Nanobody design against a MoaD/ThiS family protein

This site on a MoaD/ThiS family protein from Candidatus Verstraetearchaeota posed a mixed chemical problem. Hydrophobic side chains lay among charged ones and exposed backbone, so a binder had to cover the nonpolar surface without leaving buried polar groups unpaired. All structures and outcomes here came from computational prediction, and none was confirmed by experiment.

Target sequence: MPKVIVKFFQDFRELIGTSVAEIEIENPLEFSNFLKLLSERYQKLKPILEDFENKGSAIILINGRTPFSNSLIKGGEEIAILPMVEGG

Starting nanobody: QVQLVESGGGLVQAGGSLRLSCTASGYTDGIASMAWYRQAPGKERELVAAIIRSGRAYYADSVKGRFTISRDNTKNTVSLQMDSLKPEDTAVYYCNAPDLSDIVNYSPEFWGQGTQVTVSS

Computed backbone of the complex, before any changes:
């Protein structure tokens, strides 16, 4: 099955307990639906990912680039999750 | 060997307050993060709050503004102050902490035995 690599930096490594996860997907899905999948897998991310669009508590990059909500996740991507720097 | 011990549960009237405490032992480098989960009868265990080493806290929407998580790194203790309690907050509350790992997809966690919180109307 296609895999997506998720890297957790700083605060999120502390919350999750590891820096890297491999997430299997059966079919391509939109970025917003991938975040829901991730939140179901990791409940500790729910308060962060639910507020992502409104409060910007995290920076999320797909292959080093800023995503759109409808960006397609197909497998083979590298997703980085980093804390937002205040005052930004 | 890591152990998490909860205390502070009990019976309280709606609108009241309780303070839960969780003390960790067996960590060599201190606690990276700690979380409180709760499980009501017939429901899945759900995240309530989490706190990381810096003191930054994260809350489920259902408890925002009513619950406050805090930590005392000198005692490896994390507390959950629960104010304005509702019958819906009735659950077994569990303390949770990860064991940091460099292994992909391997994030072992430690759990306390749980403490009952009952909020009567």

Numbering is sequential along each chain and follows no antibody scheme. Each step mutated the nanobody, building on the best design so far, and was judged against that design.

Step 1 made Ser33Asn in CDR1, where the serine hydrogen-bonded to the backbone of target Glu14. The mutation was predicted to be severely damaging. No reliable binding mode emerged, perhaps because the larger amide did not fit so close to the target backbone.

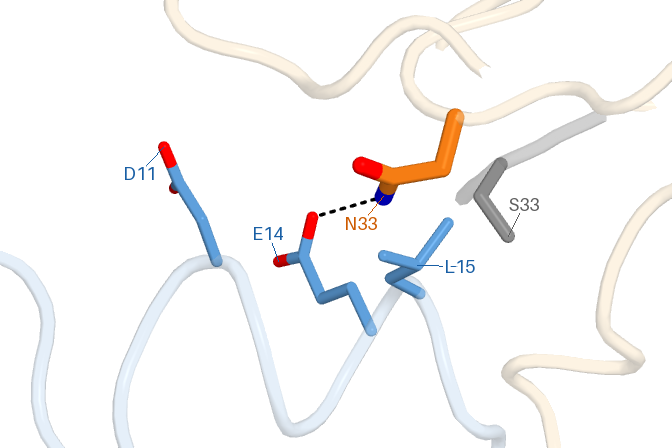
Ser33Asn is shown with the old side chain gray, the new one orange, and target Asp11, Glu14 and Leu15 blue. In every panel, a dashed line is a polar contact in that particular model; the discussion ignores those that don't recur across predictions.

Step 2 combined Arg53His in CDR2 with Asn105Arg and Ser107Tyr in CDR3. Arg53 had hydrogen-bonded through its backbone to target Glu14, Asn105 had run along target Val20 to Glu22, and Ser107 had contacted target Ile16 and Thr18. The set was predicted to be strongly deleterious. The complex became uncertain, possibly through crowding, though no single mutation could be blamed.

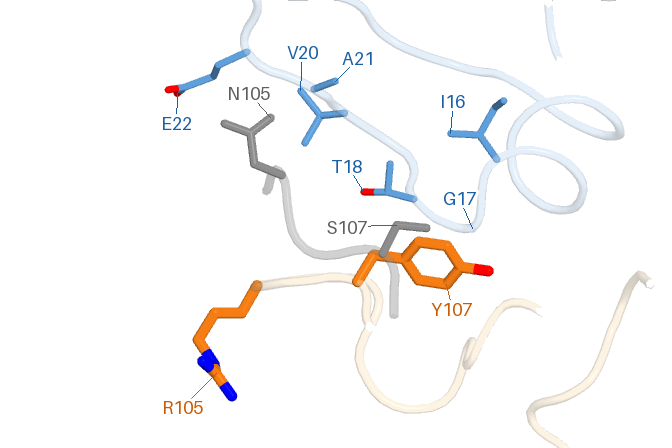
Ser107Tyr and Asn105Arg are shown with target Ile16, Thr18, Val20 and Glu22.

Step 3 introduced Asp99Leu at a CDR3 residue that only grazed target Gly17. It was predicted to be beneficial and was carried forward. Leucine made no more contact itself, but Ser33 gained a hydrogen bond to the backbone of target Leu15, and Asp102 one to target Ser19, while Ile103 and Asn105 lost backbone bonds. The benefit may have been indirect, arising from charge removal or a shifted loop.

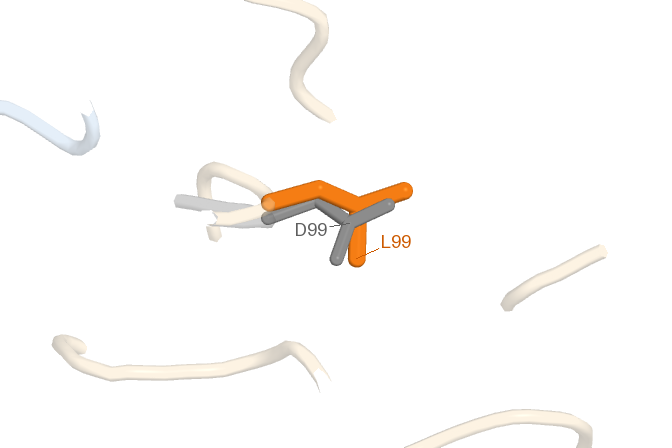
Asp99Leu is shown with no target residue close enough to draw.

Step 4 tried Asn105Ser, where the asparagine hydrogen-bonded to the backbone of target Glu22. The mutation was predicted to be neutral and was not kept. Serine retained that bond and restored backbone pairing with target Val20, but losses elsewhere in CDR3 may have offset the gains.

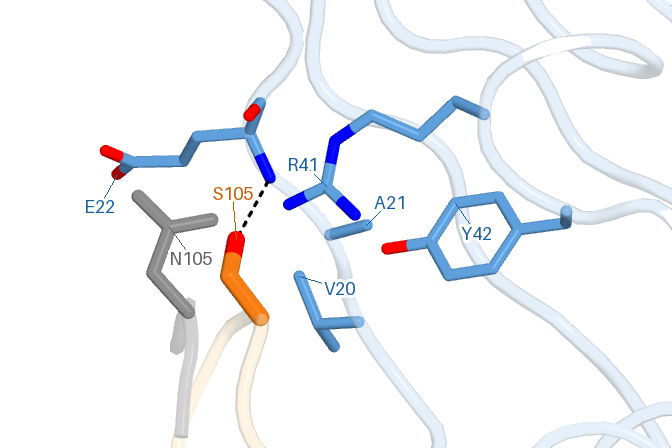
Asn105Ser is shown with target Val20, Ala21, Glu22 and Arg41.

Step 5 repeated Ser33Asn, with the serine now bonded to the backbones of target Glu14 and Leu15. Again it was predicted to be highly damaging. The nanobody found no dependable placement, suggesting that the constraint here persisted with Leu99 present.

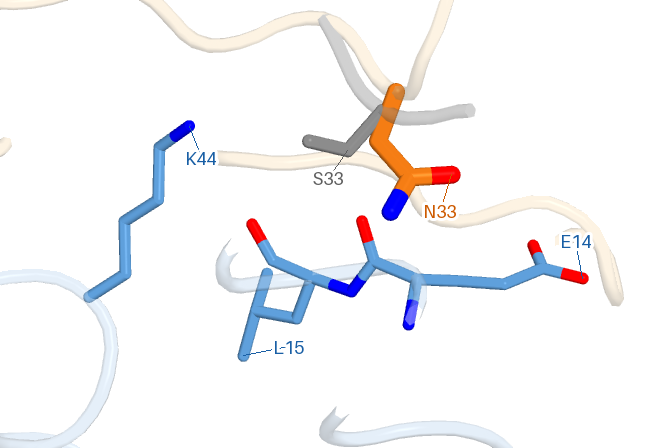
Ser33Asn is laid onto the earlier design's pose beside target Glu14, Leu15 and Lys44.

Step 6 made Tyr58Leu in CDR2, replacing a ring that rested against target Leu15, Pro47 and Ile48. This was predicted to be strongly deleterious. Leucine reached the same residues, so the contacts alone did not explain the loss, although a broad ring may have covered this hydrophobic patch better.

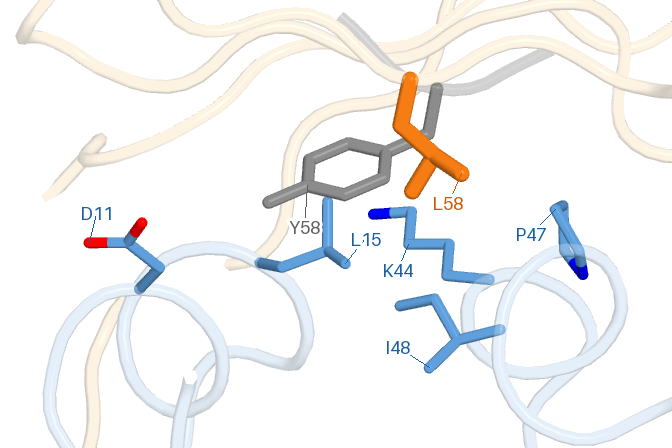
Tyr58Leu is shown with target Leu15, Pro47 and Ile48.

Step 7 paired Tyr58Leu, over the same patch, with Tyr59His, whose tyrosine lightly brushed target Pro47. The pair was predicted to be damaging, though less so than Tyr58Leu alone. Leu58 now packed only against target Leu15 and His59 stayed peripheral, leaving the milder penalty unexplained.

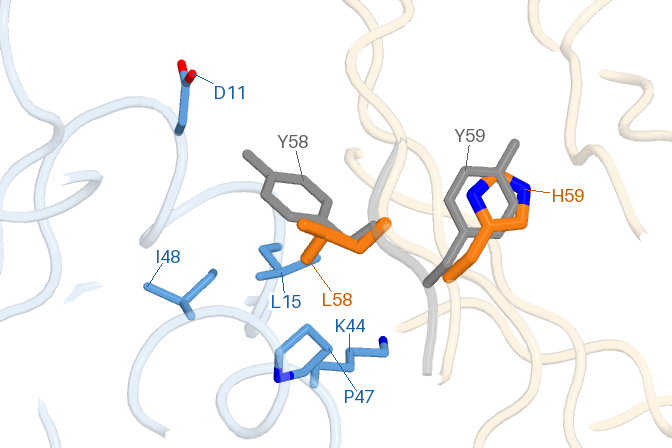
Tyr58Leu and Tyr59His are shown with target Leu15, Pro47 and Ile48.

Step 8 used Tyr58Lys to replace the ring over target Leu15, Pro47 and Ile48 with a flexible, charged chain. It was predicted to be severely damaging. No convincing complex formed, plausibly because burying a charge against nonpolar surface is costly.

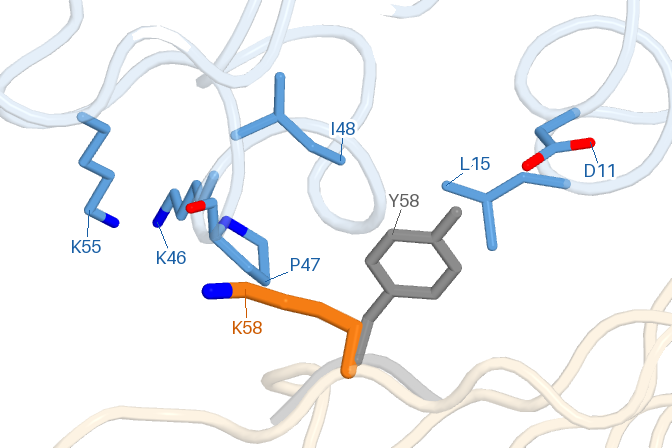
Tyr58Lys is laid onto the earlier design's pose beside target Leu15, Pro47 and Ile48.

Step 9 brought together Ser33Phe, Asp102Asn and Ile103Val. Ser33 had bonded to the target backbone, Asp102 had formed a salt bridge with target Arg13, and Ile103 had skimmed target Thr18 and Val20. Together they were predicted to be strongly deleterious, leaving the binding mode unresolved. Bulk at position 33 and the lost charge were both plausible causes.

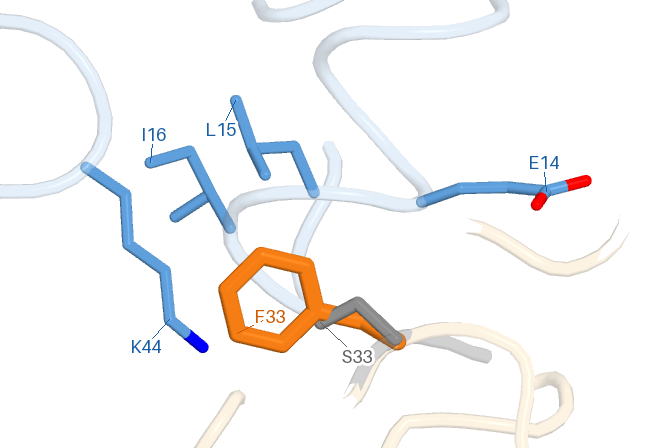
Ser33Phe is laid onto the earlier design's pose beside target Glu14, Leu15 and Lys44.

Step 10 joined Ser33Asn to Ile52Thr. Both original residues touched target Glu14 and Leu15, and Ile52, in CDR2, also reached target Asp11. The variant was predicted to be highly damaging and could not be placed reliably. Ser33Asn alone had done as much, so the threonine's effect remained unknown.

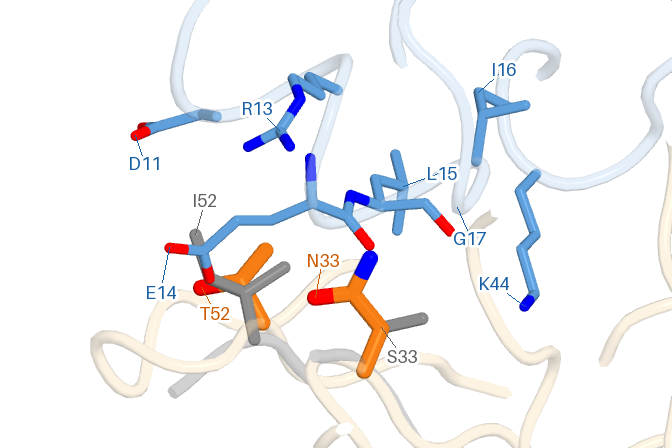
Ser33Asn and Ile52Thr are laid onto the earlier design's pose beside target Asp11, Glu14 and Leu15.

Step 11 made Pro98Val in CDR3, where the proline lay against target Gly17. It was predicted to be deleterious. Valine made only glancing contact with target Ile16, Gly17 and Lys44, and new hydrogen bonds elsewhere did not compensate. Its branched side chain may have suited the loop poorly.

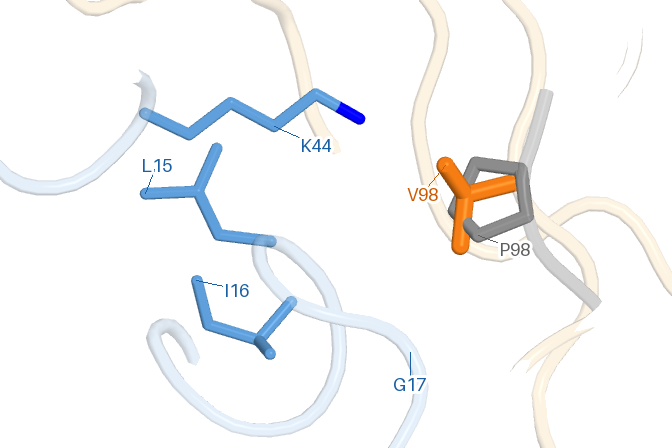
Pro98Val is shown with target Ile16, Gly17 and Lys44.

Step 12 combined Arg53Tyr, Leu99Phe and Asn105Ala. Arg53 and Asn105 had hydrogen-bonded to target Glu14 and Glu22, respectively, while Leu99 hardly reached target Gly17. The combination was predicted to be severely damaging. With no trustworthy complex, added aromatic bulk could not be separated from lost polar groups as the cause.

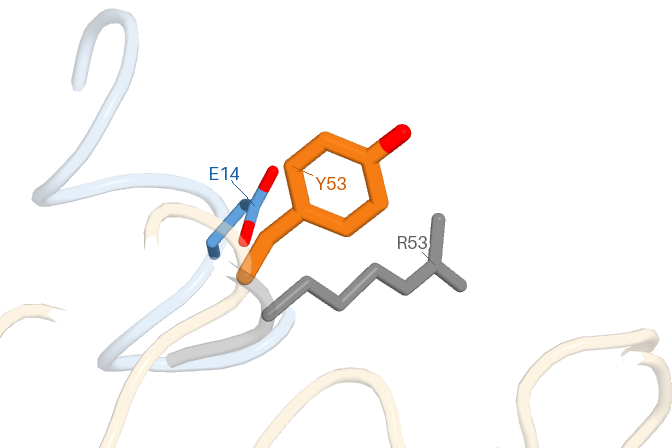
Arg53Tyr is laid onto the earlier design's pose beside target Glu14.

Step 13 tried Tyr106Arg at a CDR3 position in marginal contact with target Thr18. It was predicted to be tolerated, without advantage, and was not kept. Arginine was equally peripheral, which probably explained why so different a side chain mattered little.

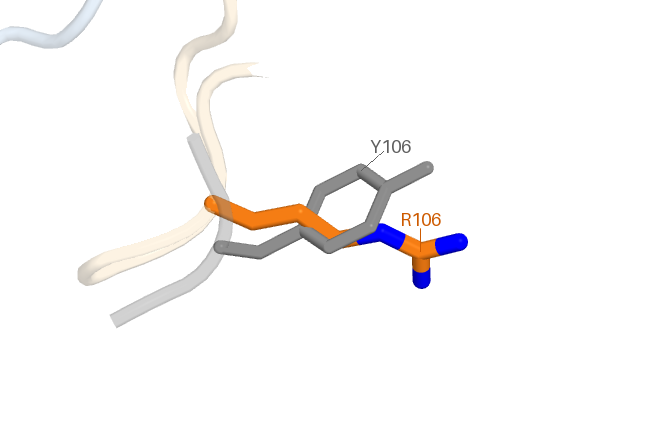
Tyr106Arg is shown with no target residue close enough to draw.

Step 14 paired Ser33Asp, at the serine bonded to the target backbone, with Ala50Ile, at a CDR2 residue just reaching target Leu15. The pair was predicted to be strongly deleterious, and no credible arrangement emerged. A carboxylate near backbone carbonyls or crowding by isoleucine could have been responsible.

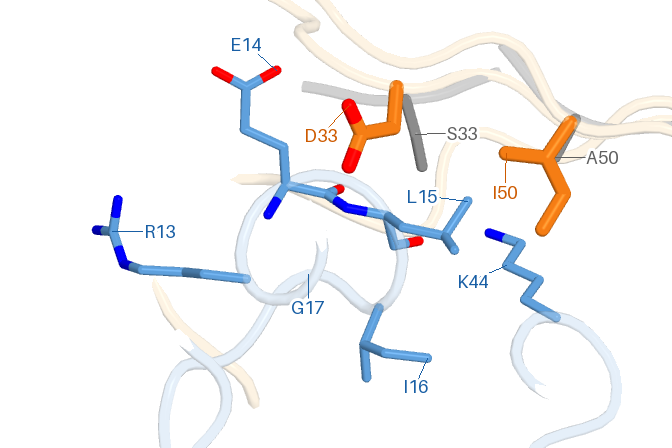
Ser33Asp and Ala50Ile are laid onto the earlier design's pose beside target Glu14, Leu15 and Lys44.

Step 15 made Ser101Asn, Asp102Ser and Tyr106Met. The Ser101 backbone had bonded to target Gly17 and Thr18, Asp102 had engaged target Arg13 and Ser19, and Tyr106 had grazed target Thr18. These mutations were predicted to be damaging. Asn101 kept the Gly17 bond, but Ser102 made no lasting contact, so the missing salt bridge was a likely, though unisolated, cause.

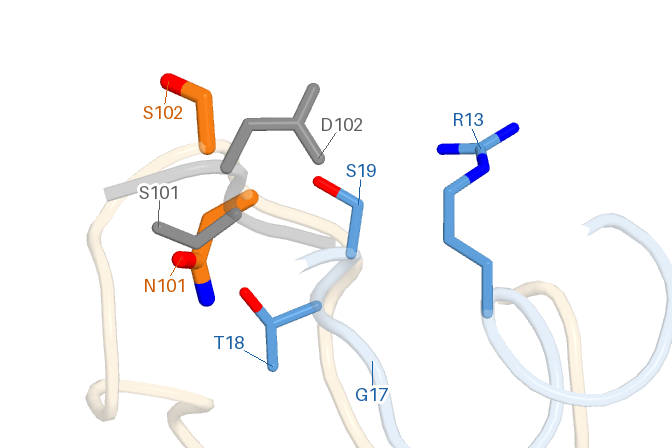
Ser101Asn and Asp102Ser are shown with target Arg13, Gly17, Thr18 and Ser19.

Step 16 combined Ser101Thr and Asn105Asp, at residues bonded to target Gly17 and Thr18 and to target Glu22, respectively. The pair was predicted to be advantageous and joined Leu99 in the best design so far. Thr101 kept only the Gly17 bond. Asp105 retained its bond, paired backbones with target Val20, packed against target Ala21 and Glu22, and formed a salt bridge with target Arg41. These gains may have outweighed repulsion from the nearby Glu22 carboxylate, although neither mutation was tested alone.

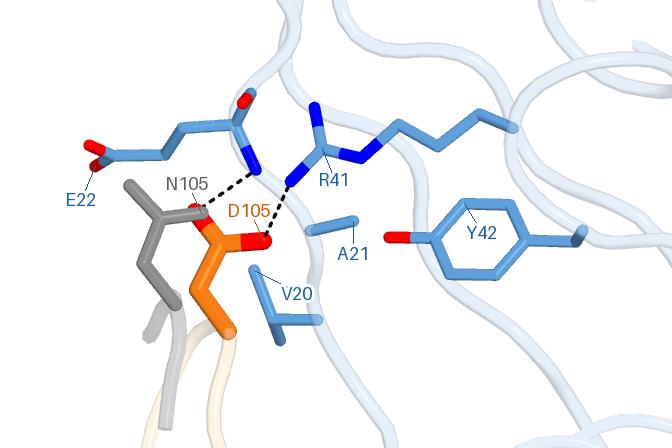
Asn105Asp is shown with target Val20, Ala21, Glu22 and Arg41.

Step 17 introduced Ser33Thr, Pro98Ala and Val104Pro. Ser33 had contacted target Glu14 and Leu15, Pro98 target Gly17, and Val104 target Val20 and Glu22. The set was predicted to be beneficial and was kept. Thr33 bonded to the backbones of target Glu14 and Leu15 and packed against target Leu15 and Lys44. Ala98 made little contact, and Pro104 still touched target Val20. Threonine may have added packing while preserving the hydroxyl, and proline may have stiffened the loop, but their contributions were not separated.

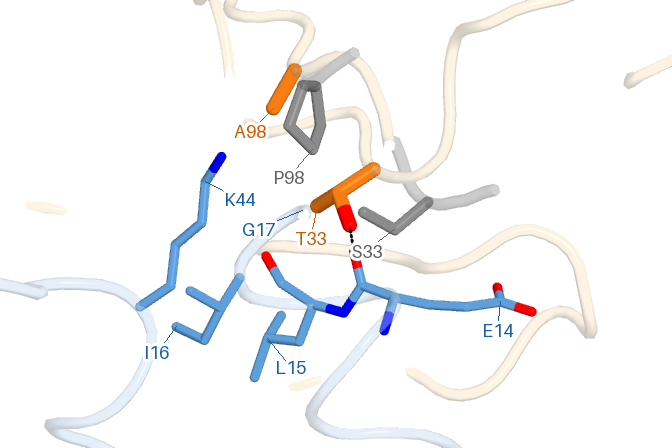
Ser33Thr and Pro98Ala are shown with target Glu14, Leu15, Gly17 and Lys44.

The best design overall carried Ser33Thr, Pro98Ala, Asp99Leu, Ser101Thr, Val104Pro and Asn105Asp. Together these were predicted to be highly advantageous relative to the start, with a confidently modelled interface.

Final nanobody: QVQLVESGGGLVQAGGSLRLSCTASGYTDGIATMAWYRQAPGKERELVAAIIRSGRAYYADSVKGRFTISRDNTKNTVSLQMDSLKPEDTAVYYCNAALLTDIPDYSPEFWGQGTQVTVSS

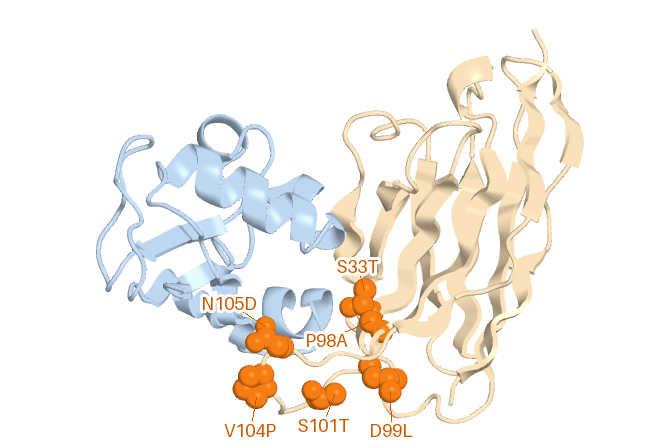
The final complex is shown with the target pale blue, the nanobody pale orange, and side chains that differ from the start as orange spheres.

The predictions favored a small hydroxyl-bearing residue at nanobody position 33, facing the target backbone, and tyrosine at 58 over target Leu15, Pro47 and Ile48. They also favored a CDR3 that paired backbones with target Gly17 and Val20, placed aspartates at 102 and 105 opposite target Arg13 and Arg41, and carried leucine instead of aspartate at 99. Nanobody Ile52 and framework residues Tyr37, Arg45 and Leu47 supplied further contacts, though none was probed alone, while position 106 accepted arginine. The predictions argued against asparagine at 33, leucine or lysine at 58, and valine at 98. On the weaker evidence of combined mutations, they also disfavored phenylalanine or aspartate at 33 and loss of the charge at 102.